# Shaping a nanobody to the strands and helices of a transglycosylase

This site on a transglycosylase from Bacillota poses a mixed chemical problem. Its strands present backbone groups and aromatic rings, while the neighbouring helices are rich in lysine and arginine. A binder must cover the nonpolar surface without stranding polar or charged groups away from water.

Target sequence: MLAVCDGNNGCNQEFNLEKLEIEQLDDGIEKTYFKCPNCGKEFIAFYTDEAIRNKQKKIRKLKDANKIERLKKHTAIDMNVLRKRIEQEVI

Starting nanobody (VHH): EVQLVESGGGLVQTGGSLRLSCTASGSISDFDLIGWYRQVPGTQYELVAGILSRGLLLYEDSVKGRFTISRDNAKNTLYLQMNSLKPEDTGMYYCAGIYFPAGLGSWGQGTQVTVSS

This is the structural model for those sequences.
């Protein structure tokens, strides 16, 4: 998949998007992101913590479509809250 | 919840141009991936062009240099400028937005693009 590094302060260079990067942060938080190989700009995909990852594991074991959908919604809310908290702490 | 409505499809000759629009009922910048998909009849959807993580522009190899994705956040509208169209670009084009947490998202109804030889 061809990517162009755009957005605020991007370098506008083309590259092949081949992999996600995972970085371990404090308190068991994992940061998952794409990185431009030219300028090093990071494009955040999502963050997870241990509680979120446990919910994701539970979802993979469920077979009831309604329970899956409800747990997916809760997990998405948790991930959005986590992302906002982390991004507010970085000034 | 966020509704997406496509427009701008139609019939065009080889070498022609079309501009697709996708108007959202809410903020398009909230999607982790928003873009244009096309369906080859009876098969899979493929991503034609997208905006990933609010900044990476993605293009399928076959459209690079001919198609340009852009957005107007004030109008909650996503655009696809399609130039130098070829018959193989014929298909139903969908605007879709995805939130990475749990893969939740929205799809439009589609707009038909037909390129005649």
């Amino acid at each position: 998949m061809l990517a162009v590094c755009d957005g605020n302060n991007g370098c506008n260079q083309e590259f092949n998007l081949e992999k996600l990067e995972i970085e371990q942060l404090d308190d068991g938080i994992e940061k998952t992101y794409f990185k431009c190989p030219n300028c090093g700009k990071e494009f955040i995909a999502f963050y997870t913590d241990e509680a979120i990852r446990n919910k994701q594991k539970k979802i993979r074991k469920l077979k009831d479509a309604n329970k899956i959908e409800r747990l997916k919604k809760h997990t998405a809310i948790d991930m959005n809250v986590l992302r906002k908290r982390i991004e507010q702490e970085v000034i | 919840e966020v509704q997406l409505v496509e427009s701008g499809g139609g019939l065009v000759q080889t070498g022609g141009s079309l501009r697709l629009s996708c108007t959202a009922s809410g903020s398009i910048s909230d999607f982790d991936l928003i873009g244009w998909y096309r369906q080859v009849p009876g098969t899979q959807y493929e991503l034609v062009a997208g905006i990933l993580s609010r900044g990476l522009l993605l293009y399928e190899d076959s459209v690079k240099g001919r198609f340009t994705i852009s957005r107007d956040n004030a109008k909650n509208t996503l655009y696809l400028q399609m130039n130098s169209l070829k018959p193989e670009d014929t298909g139903m084009y969908y605007c879709a937005g995805i939130y990475f947490p749990a893969g939740l998202g929205s799809w439009g109804q589609g707009t038909q693009v037909t390129v005649s030889s």

Residues are numbered sequentially along each chain, not by an antibody scheme. At the start, the binder's CDR2 loop pairs with the target backbone at L2, V4 and D6 and lies against target F15, F34 and F43. Its CDR3 loop reaches target F46 and the helix bearing K72, A76 and M79.

Nothing has been assayed: all structures and effects on binding are a model's predictions. Each step mutates the working design, the best binder so far, and is judged against it.

## 1. L52T + G55I

Binder L52 rests against target F34, and G55 shares a backbone hydrogen bond with target D6. With L52T + G55I, the design ranks much worse and has no reliable modelled pose. Threonine may cover the ring poorly, or isoleucine may distort a turn that needs glycine, but the effects cannot be separated.

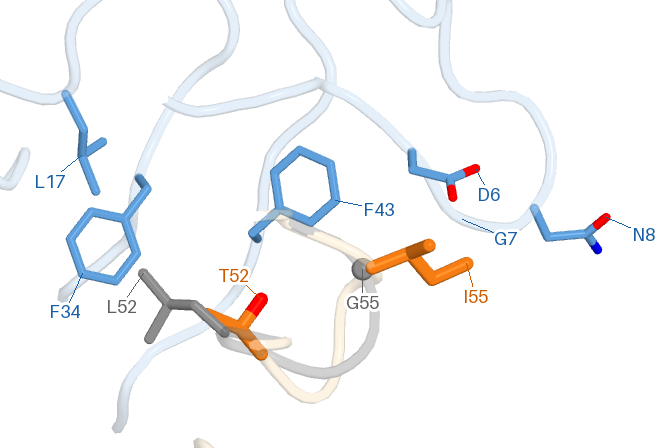
G55I and L52T near target D6, G7, F34 and F43, with old side chains gray, new ones orange and target residues blue. In every panel, a dashed line is a polar contact in that particular model; the text goes by what most predictions agree on, which may be fewer bonds.

## 2. P101G

P101G removes a ring that lies against target A76 and M79. The mutation is predicted to be advantageous and enters the working design. The backbone of G101 now hydrogen-bonds to target Q56. Binder E1, D30 and Y99 gain contacts with target K73, N80 and A76, respectively, although G55 loses its bond to target D6. Glycine's flexibility probably lets CDR3 settle differently against the helices.

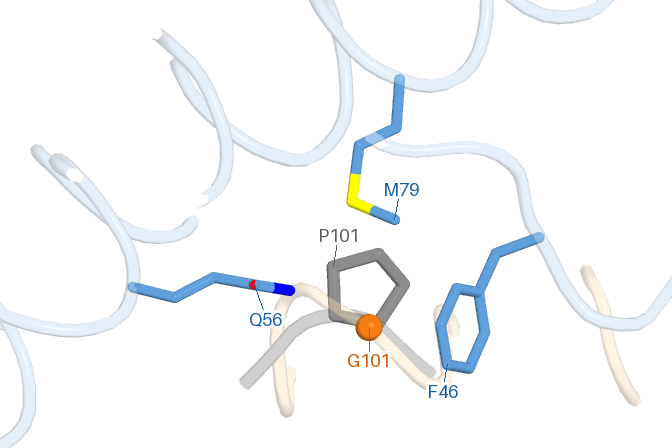
P101G beside target F46, Q56 and M79.

## 3. S53T + L58V

Binder S53 touches target F43 and hydrogen-bonds to the backbone of I44, while L58 covers target M1 and A3. The modelled interaction gets weaker with S53T + L58V. V58 keeps the same partners, and T53 spreads over target F34 and F43 to A45 but loses the hydrogen bond. A branched side chain may crowd position 53, though the shorter valine could also contribute.

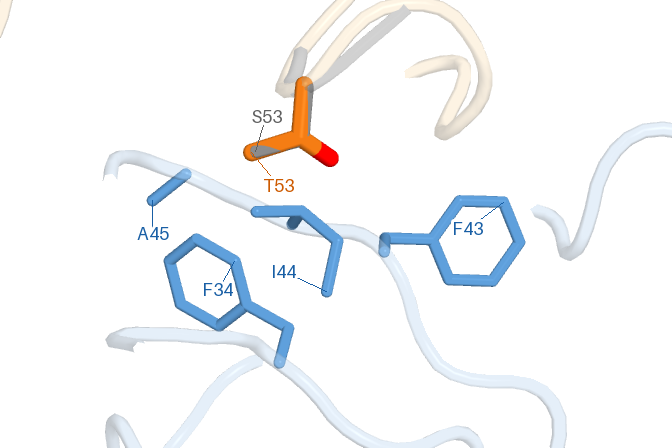
S53T among target F34, F43, I44 and A45.

## 4. L58P + G101Q

L58P + G101Q replaces the leucine over target M1 and A3 and the glycine bonded to target Q56. The variant is expected to be a much weaker binder, and its placement is uncertain. Proline could disrupt the paired CDR2 strand, and glutamine could restrict CDR3.

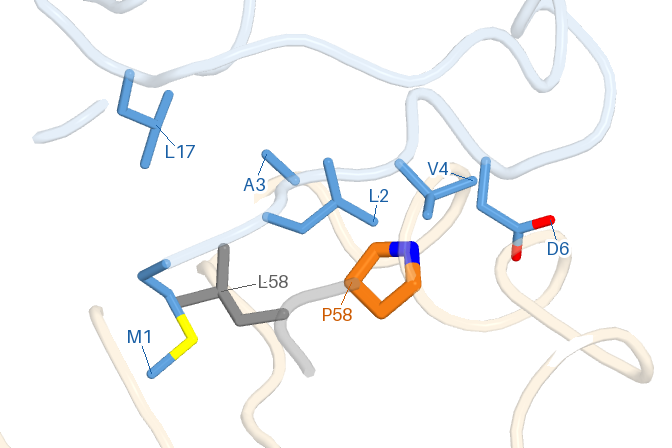
L58P near target M1, A3, V4 and L17.

## 5. R54M + Y59I

Binder R54 lies against target R83 despite their like charges, and Y59 touches target V4 while pairing with the backbone of L2. R54M + Y59I is predicted to be severely damaging. No dependable pose emerges, so contacts cannot explain why. Any relief of charge repulsion is apparently outweighed by other losses.

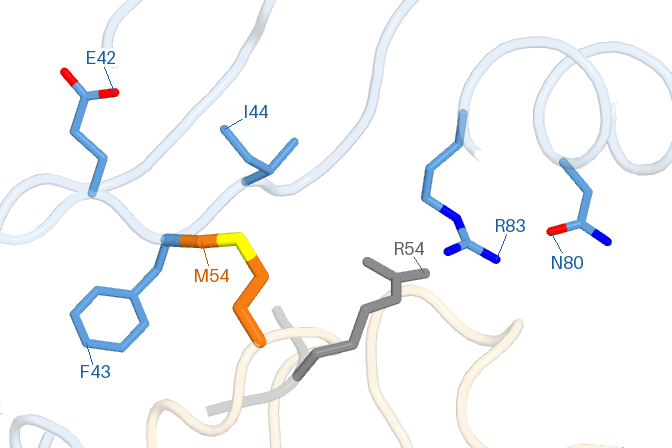
R54M near target F43, I44 and R83.

## 6. A102P

A102P alters an alanine that sits on target T75 and A76. This design ranks worse. P102 touches target K72 and A76, and the adjacent binder G103 loses its backbone hydrogen bond to K72. The rigid ring probably shifts the loop out of its preferred alignment.

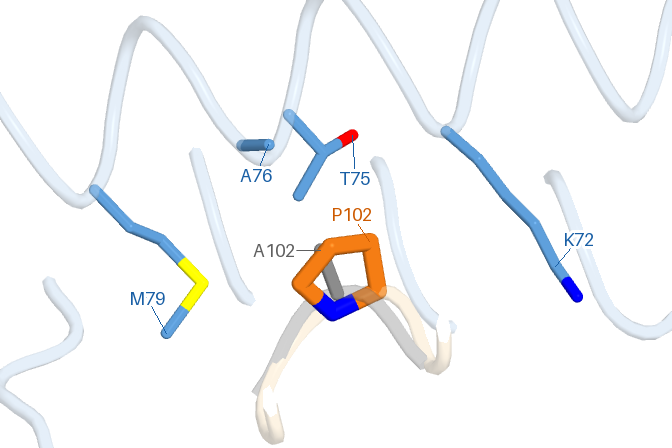
A102P alongside target K72, T75, A76 and M79.

## 7. S53K + G103E

S53K + G103E puts charges in place of the serine bonded to target I44 and the glycine bonded to target K72. A weaker binder is expected. K53 gives up serine's hydrogen bond and approaches target R83, a likely source of repulsion. E103 keeps its backbone bond and adds a salt bridge to target R60, so lysine is the more plausible cause, though it is not tested alone.

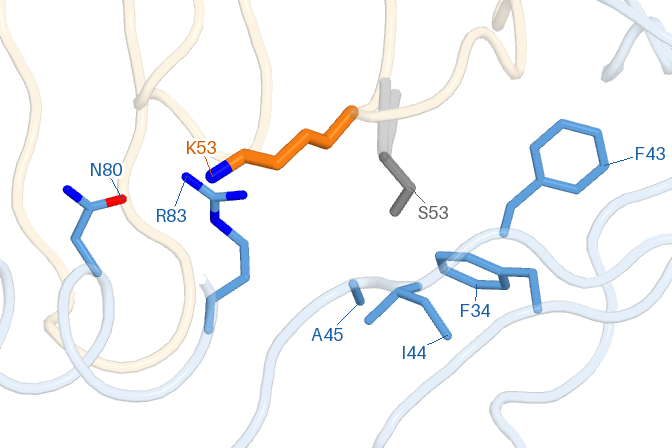
S53K near target F43, I44, N80 and R83.

## 8. S29E + L56F

Binder S29 only grazes target R83, whereas L56 nestles among target F15, F34 and F43. After S29E + L56F, the modelled interaction gets much weaker and the pose is no longer trustworthy. Phenylalanine may be too bulky for this aromatic pocket, although a penalty from glutamate cannot be excluded.

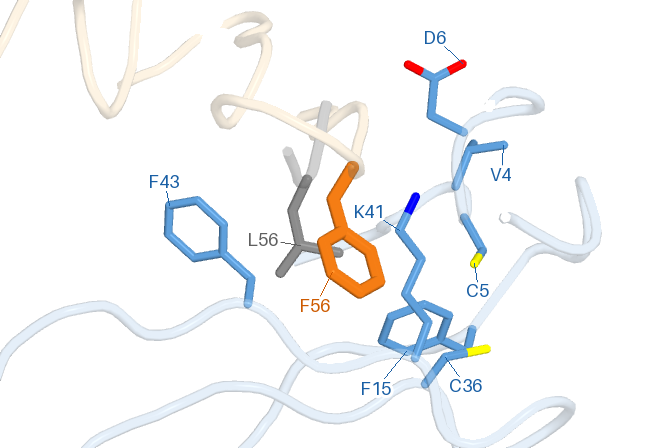
L56F near target V4, F15, C36 and F43.

## 9. Y59W

Y59W enlarges the residue that contacts target V4 and pairs with the backbone of target L2. It is predicted to be tolerated, ranking about the same, and the working design keeps tyrosine. W59 still covers target V4 but lacks the backbone bond. The larger ring may compensate, or that bond may contribute little.

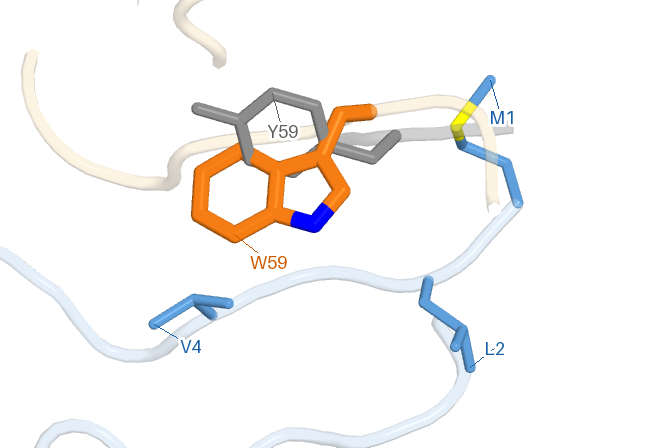
Y59W beside target M1, L2 and V4.

## 10. F100L + G103D

Binder F100 leans on target F46, and G103 bonds to target K72 through its backbone. F100L + G103D ranks much better, and both mutations are carried forward. L100 maintains the contact with target F46. D103 preserves the backbone bond, lies against target K72 and forms a salt bridge with it. This charge pairing is an attractive explanation, but leucine may also fit better than phenylalanine.

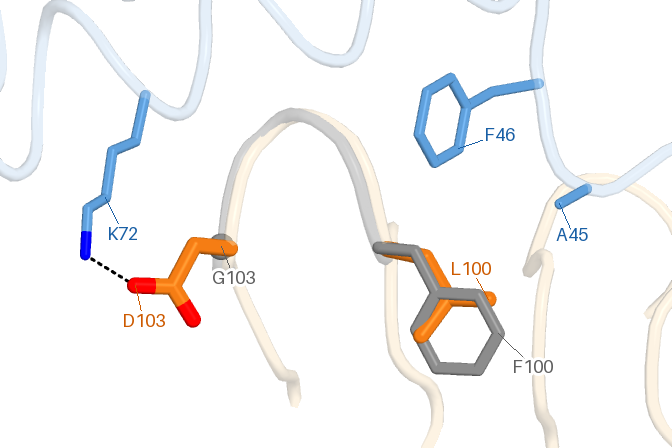
F100L and G103D with target A45, F46 and K72.

## 11. S53G + Y99S

S53G + Y99S trims the serine at target F43 and I44 and the tyrosine against target A76. The result is expected to be a stronger binder and becomes the working design. Both new residues make only glancing contact, and binder L52 and L58 draw away from target F34 and M1. However, the backbones of binder S29 and D30 gain hydrogen bonds to target R83 and N80, and binder D32 meets target A45. Removing bulk at either or both positions may let CDR1 approach more closely.

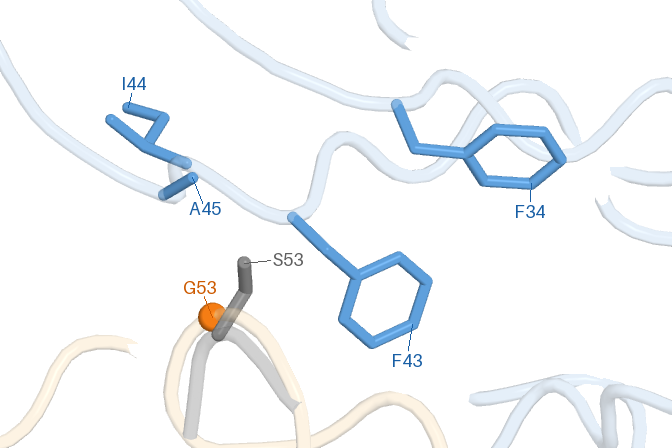
S53G near target F34, F43, I44 and A45.

## 12. R54M + L57I

Binder R54, still beside target R83, now hydrogen-bonds to the target backbone at I44 and A45. Binder L57 pairs with target V4 and touches D6. R54M + L57I is predicted to be highly damaging. I57 retains leucine's contacts, but M54 merely brushes target F43. Loss of arginine's hydrogen bonds is the likelier cause. The poor result in step 5 also involves R54M, although neither step isolates it.

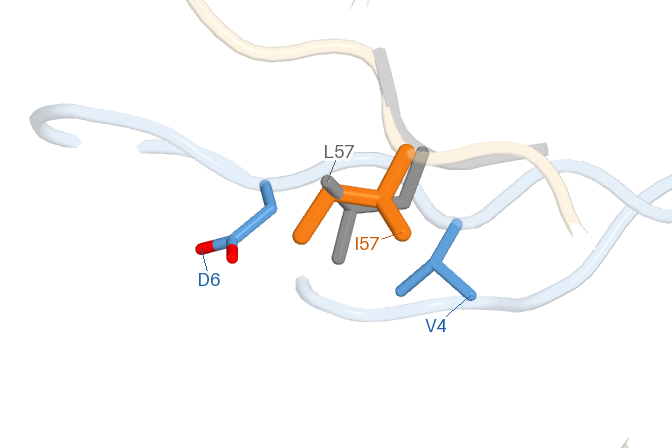
L57I beside target V4 and D6.

## 13. L52H

L52H changes a leucine that now only skims target L17, L20, F43 and A45. The variant ranks much worse. H52 reaches target F34, but the hydrogen bonds from binder D30 and R54 to target N80 and I44 disappear, as does the contact of binder D32 with target A45. A polar ring probably suits this nonpolar space poorly and displaces nearby loops, consistent with the result for polar threonine in step 1.

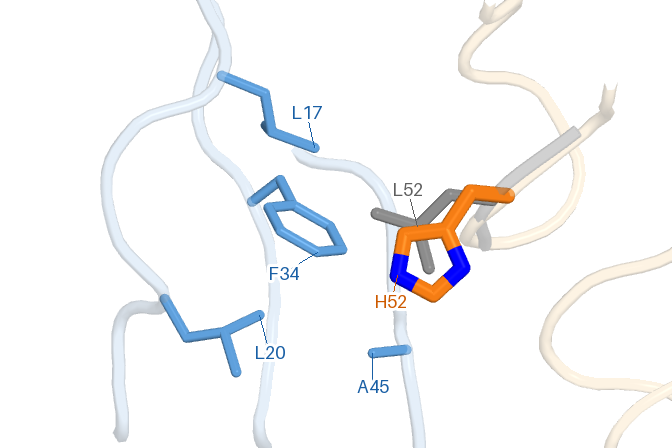
L52H among target L17, L20, F34 and A45.

## 14. G101S

G101S adds a small side chain where the binder backbone bonds to target Q56. The modelled interaction gets much weaker. S101 keeps that bond and gains contact with target F46 and M79, so the contacts alone do not explain the loss. The loop may need a conformation or a closeness of approach that glycine best allows.

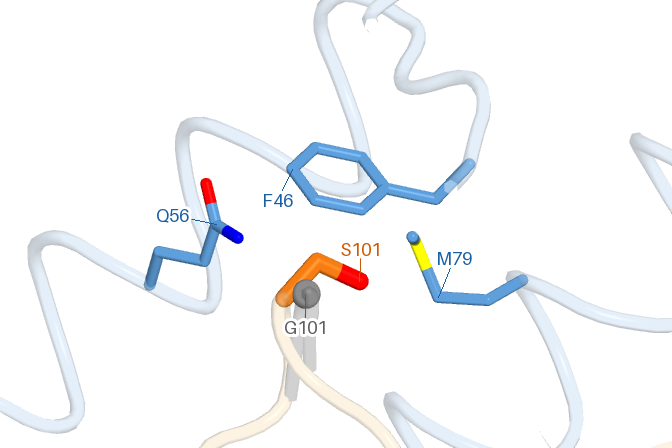
G101S beside target F46, Q56 and M79.

## 15. S99Y + G101P

Binder S99 scarcely reaches target A76, and G101 bonds to target Q56. Restoring the starting residues with S99Y + G101P is predicted to be damaging. Y99 again meets target A76, and P101 touches target F46 and M79, but the bond to Q56 is lost, along with the CDR1 backbone bonds to target N80 and R83. Local packing seems to come at the expense of the wider fit.

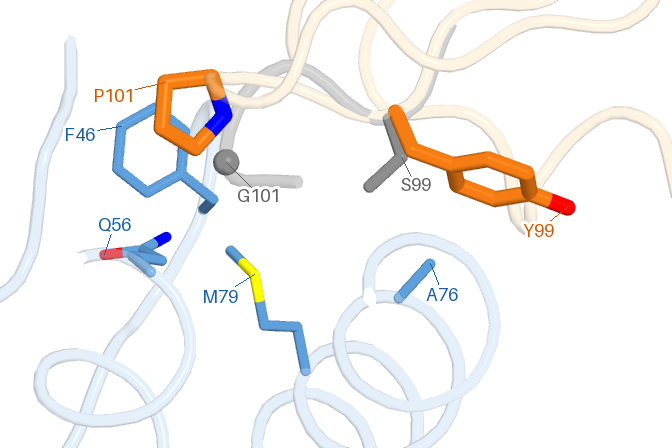
G101P and S99Y with target F46, Q56, A76 and M79.

## 16. L56F + G101V

L56F + G101V enlarges the leucine enclosed by target A3, F15, F34 and F43 and the glycine bonded to target Q56. The design ranks much worse and cannot be placed with confidence. Crowding at either position is plausible, given steps 8 and 14.

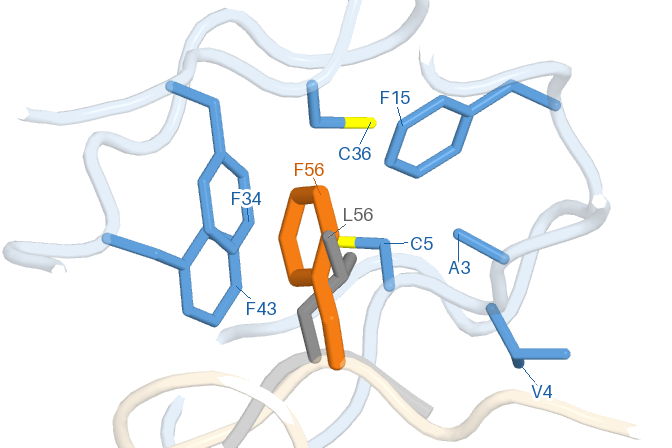
L56F among target A3, F15, F34 and F43.

## The resulting design and what the site favors

The best design is the one reached in step 11, carrying S53G + Y99S + F100L + P101G + G103D. It ranks much better than the start, and its interface is predicted with confidence.

Final sequence: EVQLVESGGGLVQTGGSLRLSCTASGSISDFDLIGWYRQVPGTQYELVAGILGRGLLLYEDSVKGRFTISRDNAKNTLYLQMNSLKPEDTGMYYCAGISLGADLGSWGQGTQVTVSS

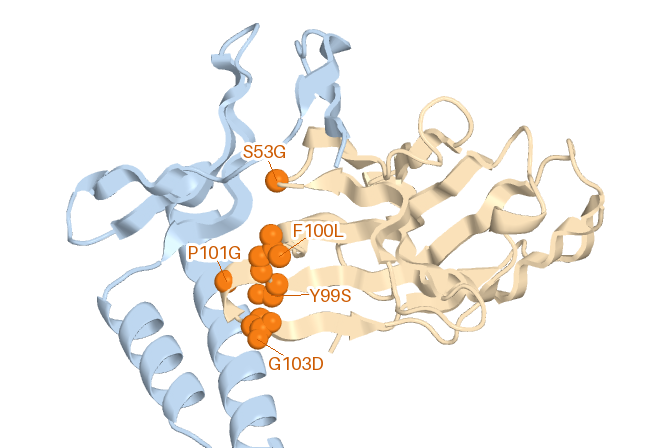
The whole final complex, with the target pale blue, the binder pale orange and side chains that differ from the start as orange spheres.

Along the strands, the predictions favor a CDR2 that pairs its backbone with target V4 and L2 through binder positions 57 and 59, with either tyrosine or tryptophan tolerated at 59. Binder leucines at 52, 56 and 58 suit the nonpolar surface, with L56 filling the aromatic pocket. Binder R54 appears worth keeping for its hydrogen bonds to the target backbone, despite the nearby positive charge.

Along the helices, the favored design sets acidic side chains against basic ones: binder D103 meets target K72, binder D30 meets target R83 and K84, and binder E1 meets target K73. Glycine at binder position 101 has the most direct support. Leucine at 100, against target F46, aspartate at 103 and small residues at 53 and 99 are favored only on the evidence of paired mutations.

The predictions argue against a side chain at binder position 101, proline at 102 and a polar residue at 52. Less directly, they disfavor added bulk at 53 or 56, methionine at 54 and proline at 58. At this site, a new local contact is a poor guide to predicted binding unless the surrounding loops keep their fit.